Designing a minibinder against a HIT domain-containing protein from Micrococcales

Target sequence: MTECTLCAGNARPESALPPRERVRVTEHWRVIAHRSALPGWMLVFPRRHVESLADLTEGEAAELGAVLRAGTRALVDAVGADRSYVMQFSEGIRHLHFSLVPRMADLPADRRGAKIGAYNAQDTPLGEEERDRIALSLRSRWP

Starting binder sequence: GPSLEELQRALFYTGDPREVIPYLKEFAELAERSGDEKTAEQLRRVIKRLEEMGGLISDDMAFVIFAIAEDVVEAYERARRQ

Predicted starting complex, target first:
Amino acid sequence: MTECTLCAGNARPESALPPRERVRVTEHWRVIAHRSALPGWMLVFPRRHVESLADLTEGEAAELGAVLRAGTRALVDAVGADRSYVMQFSEGIRHLHFSLVPRMADLPADRRGAKIGAYNAQDTPLGEEERDRIALSLRSRWP
Amino acid sequence: GPSLEELQRALFYTGDPREVIPYLKEFAELAERSGDEKTAEQLRRVIKRLEEMGGLISDDMAFVIFAIAEDVVEAYERARRQ
């Protein structure tokens, strides 16, 4: 077993994952409901351990845009987001991953743009039951 | 005073709350001494979250935490130069 928690989840059969860990699973990507105080915050990452966009295969790269587009539509429809933010750093957890974040119309100024991470840094995250409920809603609205 | 370089290393190299928290306490004290109660309160909320969480600090958290610490240092340095 690797030390990468994303790989560990990717190694499990999809049917064994709780809803919060399988909002969507494609040939090359897995989408989860992130541990966050902001409902609908998703992580999007390749099923293969890849640490750079430059190292994606053609198939992986081809799916990424479609996954981000579909995920954003799910955010609008299930969570009422006005639009989305997409962020990628992969500094601590080296397994390449994107945050796909609901940009709600009424976010306070100190919680917008680059400050959106304040929801995770300063607020109590939603519990697993709520994350599962949100994940199921996002999954049902995934085009 | 508290070191941004050391905080940056703890946040981004290790991501371990236990290594990060002591630095944040120093930045919170600096904010208090500088009269910046809003930022000191932000840091206290961050510290509480880090004490309660399991696992590593995520990228989105690390970015915000570092930005808050930078603001503390800038405000302190500005006050000193006046």

Every structure and every effect on binding described here is predicted by computation, and none has been measured.

1. Q: What does R45K, in the binder's third helix, do to the starting design? A: Predicted affinity stays about level. The arginine forms a hydrogen bond with target Q122, whereas lysine only grazes target A121 and Q122. Both side chains are long and positively charged, and the even exchange suggests that the arginine's bond is worth little. The starting sequence remains the working design.

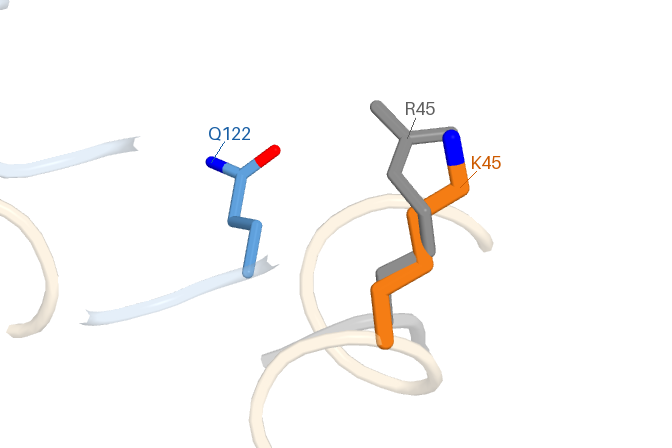
R45K beside target Q122, with the old side chain in gray, the new one in orange and target residues in blue. The close-ups each come from a single predicted structure, whose polar contacts are dashed; the description keeps to bonds found in a majority of the models.

2. Q: How does the binder respond to F63D in its fourth helix? A: The modelled interface deteriorates. F63 has no consistent contact with the target in the working design, and the mutant cannot be placed on the target reliably, so no particular lost contact explains the result. Exchanging an aromatic ring for a small charged group may disturb the helix or its surroundings. F63 stays.

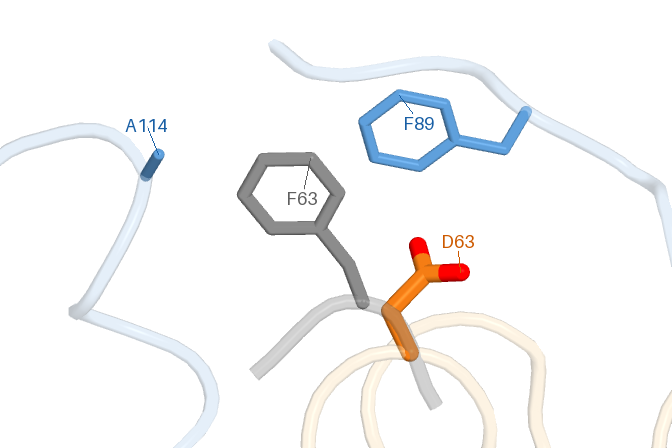
F63D, shown with target F89 and A114.

3. Q: What happens with R45S, which puts a small polar residue in the third helix? A: This is a predicted gain. Arginine's hydrogen bond to target Q122 gives way to one from serine to that residue's backbone, while binder D59 stops resting against target S90. Since lysine makes little difference here, the benefit plausibly comes from a short side chain that bonds to the main chain with little flexibility to give up. R45S enters the working design.

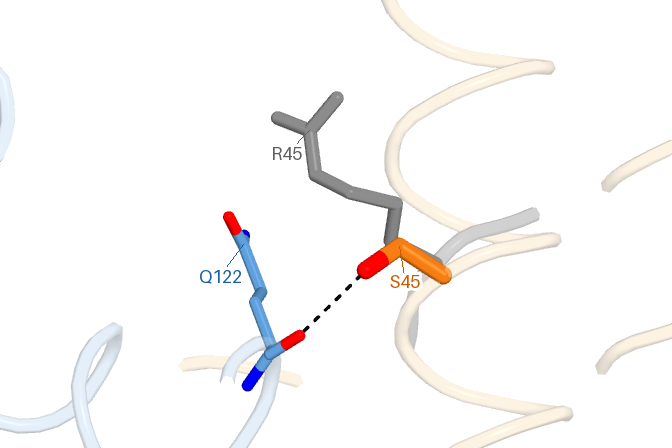
R45S next to target Q122.

4. Q: Does it matter if an acid in the fourth helix grows by one methylene group, as in D60E? A: Yes, the modelled interaction gets stronger. Like aspartate, glutamate hydrogen-bonds to target H34 and N120 and lies against target W41 and N120. It also reaches target G117, and binder R49 gains a hydrogen bond to the backbone of target N120. The extra length seems to give the same chemistry a better fit, and D60E is carried forward.

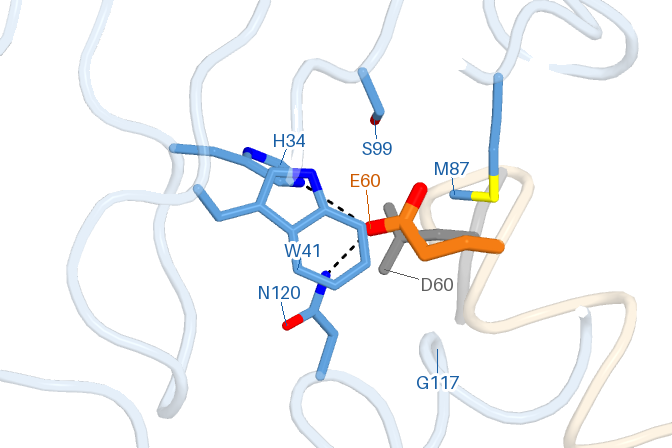
D60E among target H34, W41, G117 and N120.

5. Q: What comes of M53R, in the loop after the binder's third helix? A: Predicted affinity falls. Methionine only brushes target R35, but arginine presses against it, bringing two positive charges together. Binder R49 gains contact with target Q122 and D123 yet loses its hydrogen bond to the backbone of target N120. Charge repulsion is a likely cause, and the working design keeps M53.

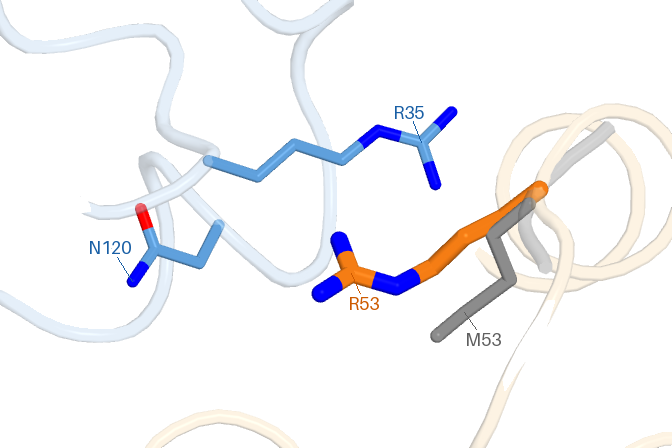
M53R, with target R35 and N120.

6. Q: How does the mutant with M61E in the fourth helix fare? A: It shows a large predicted loss. Methionine nestles against target N120 and A121, and with glutamate there the model finds no dependable bound arrangement. A carboxylate is costly to remove from water, which may make it a poor substitute for a flexible, nonpolar side chain on this patch. The edit is dropped.

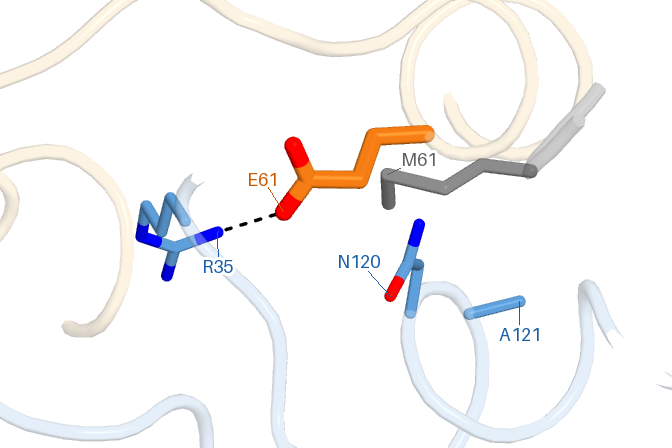
M61E near target R35, N120 and A121.

7. Q: What is the effect of E60N, which swaps the binder's glutamate for a shorter, neutral amide? A: The modelled interaction gets weaker. Asparagine preserves the hydrogen bonds to target H34 and N120 and still touches target W41, but it no longer fits closely against target G117 and N120. Having the same bonding partners is apparently not enough, and reach, charge or both may matter too. E60 is retained.

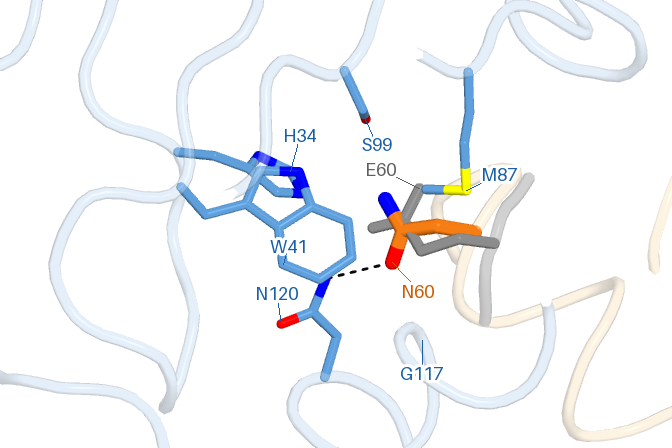
E60N, drawn with target H34, W41, G117 and N120.

8. Q: Farther along the fourth helix, what does I68S do? A: The modelled interface deteriorates sharply. Isoleucine makes only glancing contact with target Q122, yet the serine mutant has no well-defined position on the target. So light a contact hardly explains so large an effect. The isoleucine may instead help hold the binder's own helices together, and it stays in the working design.

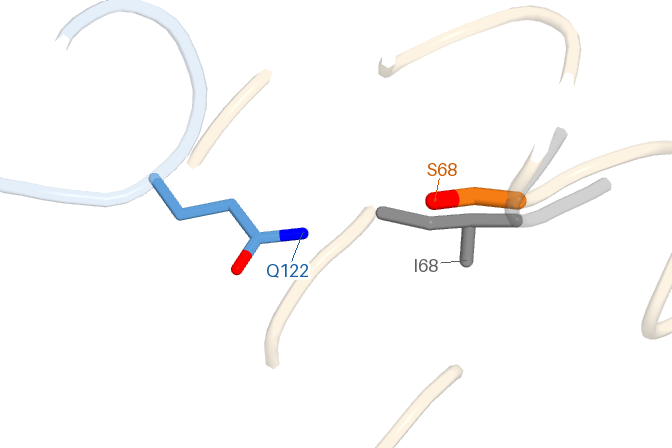
I68S alongside target Q122.

9. Q: What if E60K reverses the charge at binder position 60? A: Predicted affinity falls steeply. Glutamate hydrogen-bonds to target H34 and N120, whereas the lysine mutant yields no trustworthy model of the complex. Lysine's charged amino group can donate hydrogen bonds but cannot accept them, so it probably mismatches the groups that hold the carboxylate. The edit is not kept.

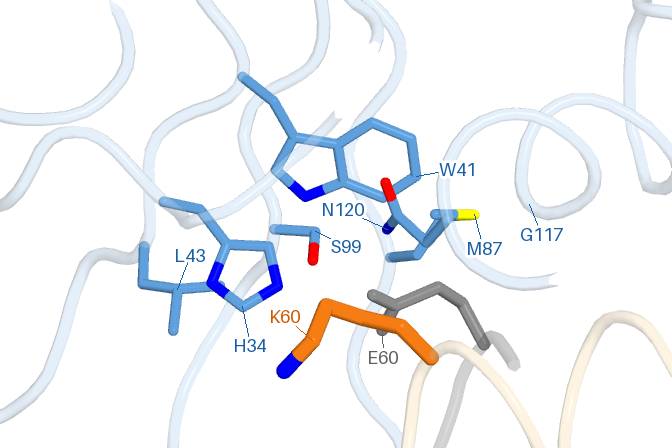
E60K in the vicinity of target H34, W41, G117 and N120.

10. Q: How does V46I, a slightly larger branched residue in the third helix, affect the design? A: The result is a predicted loss. Valine lightly touches target A121 and Q122. Isoleucine sits more firmly on Q122, but binder R49 loses its contact with target A121. The added bulk may keep this part of the helix from settling onto the target. The working design is unchanged.

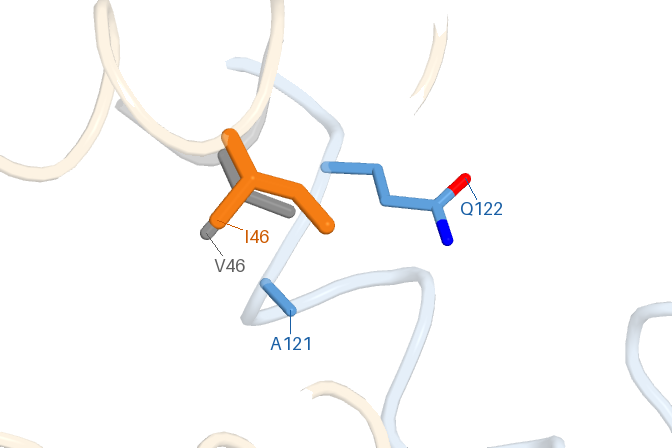
V46I beside target A121 and Q122.

11. Q: What follows when V64A shortens a nonpolar side chain in the fourth helix? A: The modelled interaction weakens. Valine covers target G117, A118 and A121, while alanine reaches only G117. New contacts appear elsewhere, with binder V46 on target Q122, binder I65 on target A121 and binder A67 on target K115. These apparently do not make up for valine's fit against the small residues of the target helix, so V64 stays.

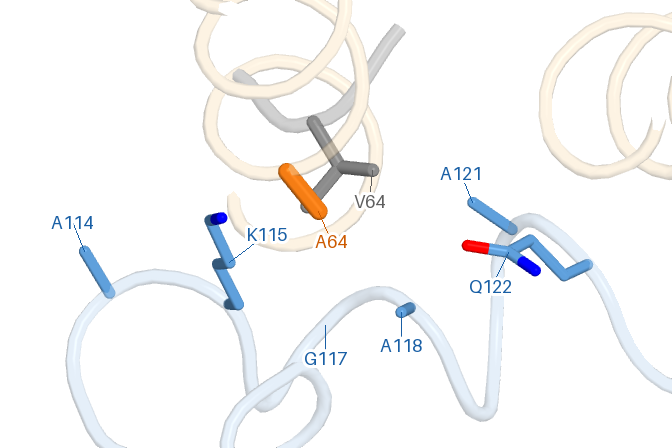
V64A, with target residues including K115, G117, A118 and A121.

12. Q: What does V46S do by placing a hydroxyl group in the third helix? A: Predicted affinity rises. Where valine merely skims target A121 and Q122, serine forms a hydrogen bond to the backbone of A121. Taken with the isoleucine mutant, this suggests that the spot suits a small partner for the target's main chain better than it suits nonpolar bulk. V46S joins R45S and D60E in the working design.

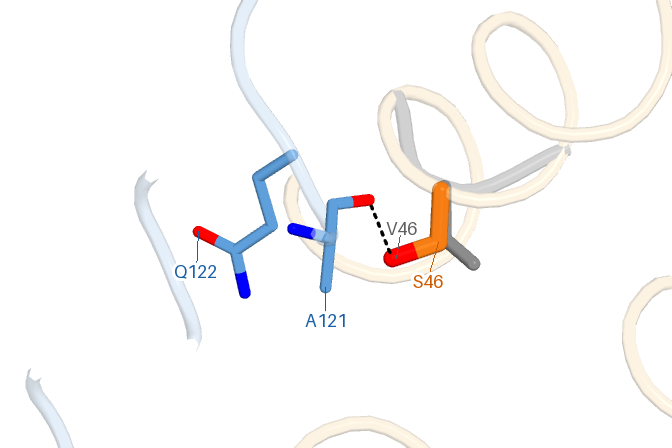
V46S, shown with target A121 and Q122.

13. Q: How does a ring behave at binder position 60, in E60H? A: There is a large predicted loss. Histidine keeps the hydrogen bond to target N120 and lies against target W41, M87 and N120, but lacks glutamate's bond to target H34 and contact with target G117. Binder F12 leaves target E91, and binder R49 loses its backbone bond to target D123. Although R49 is no longer near the like charge of target R35, and binder I65 now meets target A121, the ring seems to unsettle the wider interface. E60 stays.

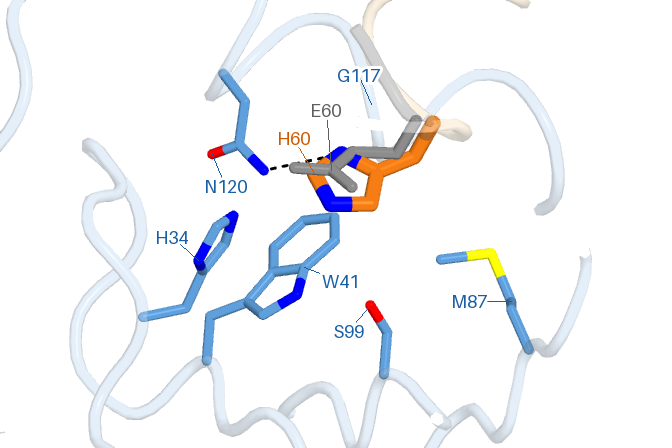
E60H among target H34, W41, M87 and N120.

14. Q: What difference does I47V make in the third helix? A: The modelled interaction is essentially unchanged. Neither isoleucine nor valine makes lasting contact with the target, and the binder appears to tolerate a slightly smaller side chain of the same kind here. The working design keeps I47.

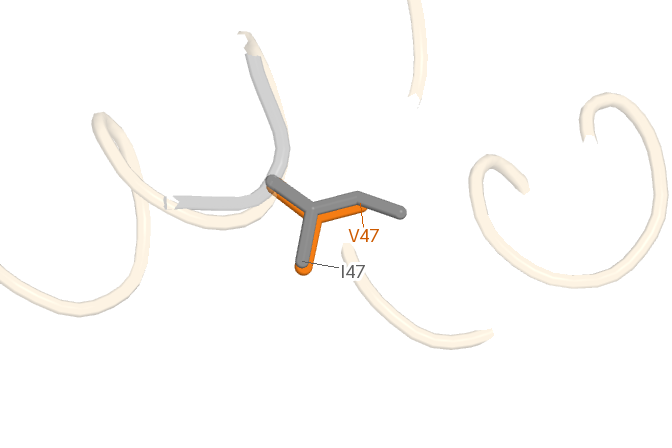
I47V, with no target residue near enough to be drawn.

15. Q: What does the binder's E60S edit bring? A: The modelled interaction gets much weaker. Serine still touches target W41 and hydrogen-bonds to target N120, but the bond to target H34 and the close fit against target G117 and N120 are gone. Binder D59 also stops leaning on target E91. Serine is probably too short to span the site, and the edit is set aside.

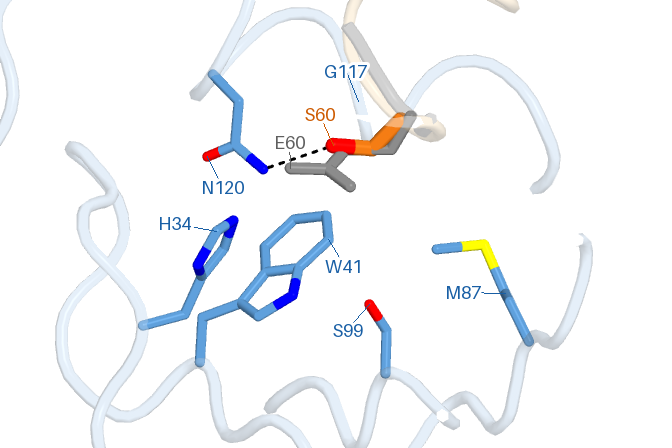
E60S, with target H34, W41, G117 and N120.

16. Q: How does M61D, a short acid in the fourth helix, turn out? A: Predicted affinity falls a long way. Methionine lies against target N120 and A121, but the aspartate mutant cannot be positioned with any certainty. Glutamate behaves similarly, so the length of the acid seems less important than gaining a charge or losing methionine's fit. M61 remains.

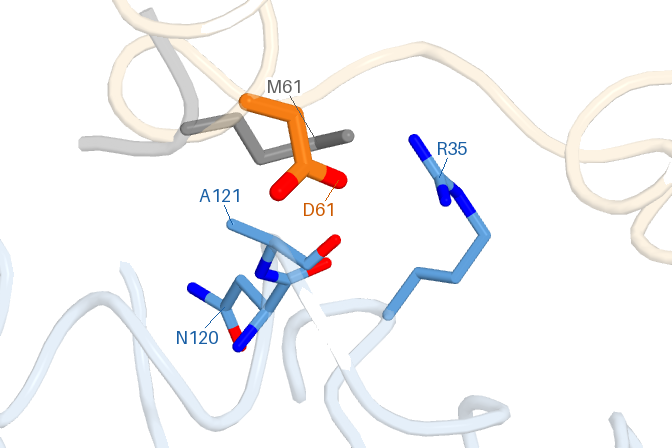
M61D beside target R35, N120 and A121.

17. Q: What happens when E60L makes binder position 60 nonpolar? A: The modelled interface deteriorates severely, and no reliable bound structure emerges. Leucine might offer a hydrophobic surface to target W41, but its side chain cannot form glutamate's hydrogen bonds to target H34 and N120. This suggests that the site needs a polar partner. The working design retains E60.

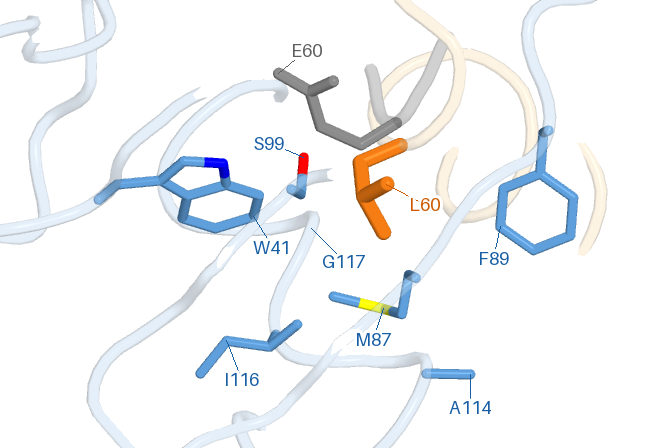
E60L near target W41, M87, F89 and G117.

18. Q: What is the outcome of M61H in the binder's fourth helix? A: The predicted loss is large. In place of a complex with methionine against target N120 and A121, the model leaves the binder's location uncertain. Histidine is usually neutral, so negative charge cannot explain every result at this position. A need for a flexible, nonpolar side chain would fit all three substitutions, and M61 is kept.

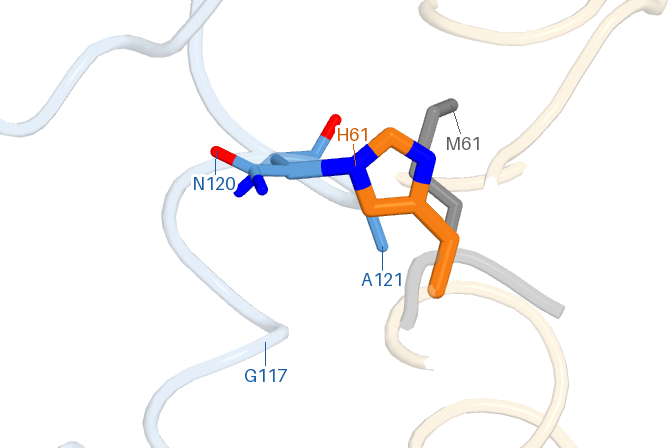
M61H, drawn with target G117, N120 and A121.

19. Q: What does L56R do in the loop leading into the binder's fourth helix? A: The modelled interface improves. Leucine has no persistent contact with the target, whereas arginine hydrogen-bonds to the backbone of target G92 and rests on target I93. Its length and hydrogen-bond donors probably let it extend the interface along this target loop. L56R is carried forward.

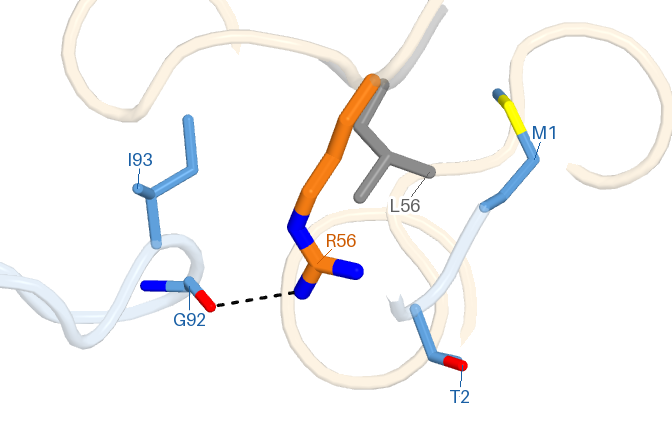
L56R, with target M1, T2, G92 and I93.

The best design overall combines R45S, V46S, L56R and D60E. Its predicted binding is far stronger than that of the starting design, and its interface is modelled with confidence.

Final binder sequence: GPSLEELQRALFYTGDPREVIPYLKEFAELAERSGDEKTAEQLRSSIKRLEEMGGRISDEMAFVIFAIAEDVVEAYERARRQ

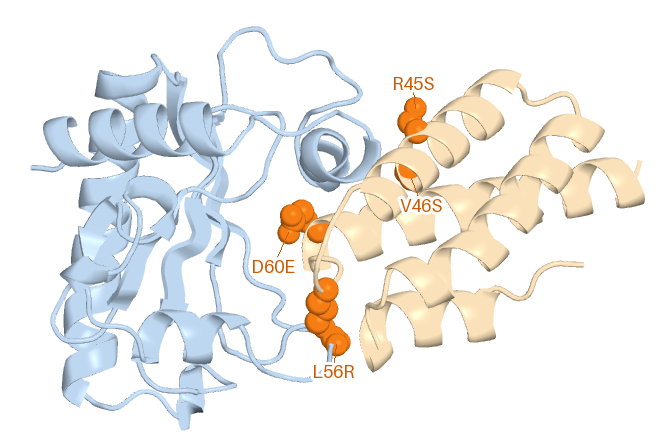
The whole final complex, with the target in pale blue, the binder in pale orange and the side chains that differ from the start as orange spheres.

The predictions favor a binder anchored by its fourth helix. Position 60 does best with glutamate, which bonds to target H34 and N120 while fitting against target W41 and G117. Beside it, nonpolar M61 and V64 cover the target helix between G117 and A121. Binder F63, which lies on target F89 and E91 in the final complex, and binder I68 are also worth keeping large and hydrophobic.

Around this anchor, the predictions favor hydrogen bonds to the target's backbone. Small serines suit binder positions 45 and 46, facing target A121 and Q122, and a long arginine at position 56 reaches target G92. Binder R49 bonds to the backbone of target N120 and D123, binder D59 bonds to that of target S90 through I93, and binder F12 touches target E91, though no edit tests these three.

The models argue against shortening binder position 60 or making it positive, aromatic or nonpolar, and against acids or histidine at position 61. They also disfavor aspartate at 63, alanine at 64, serine at 68, extra bulk at 46, and an arginine at 53 next to target R35.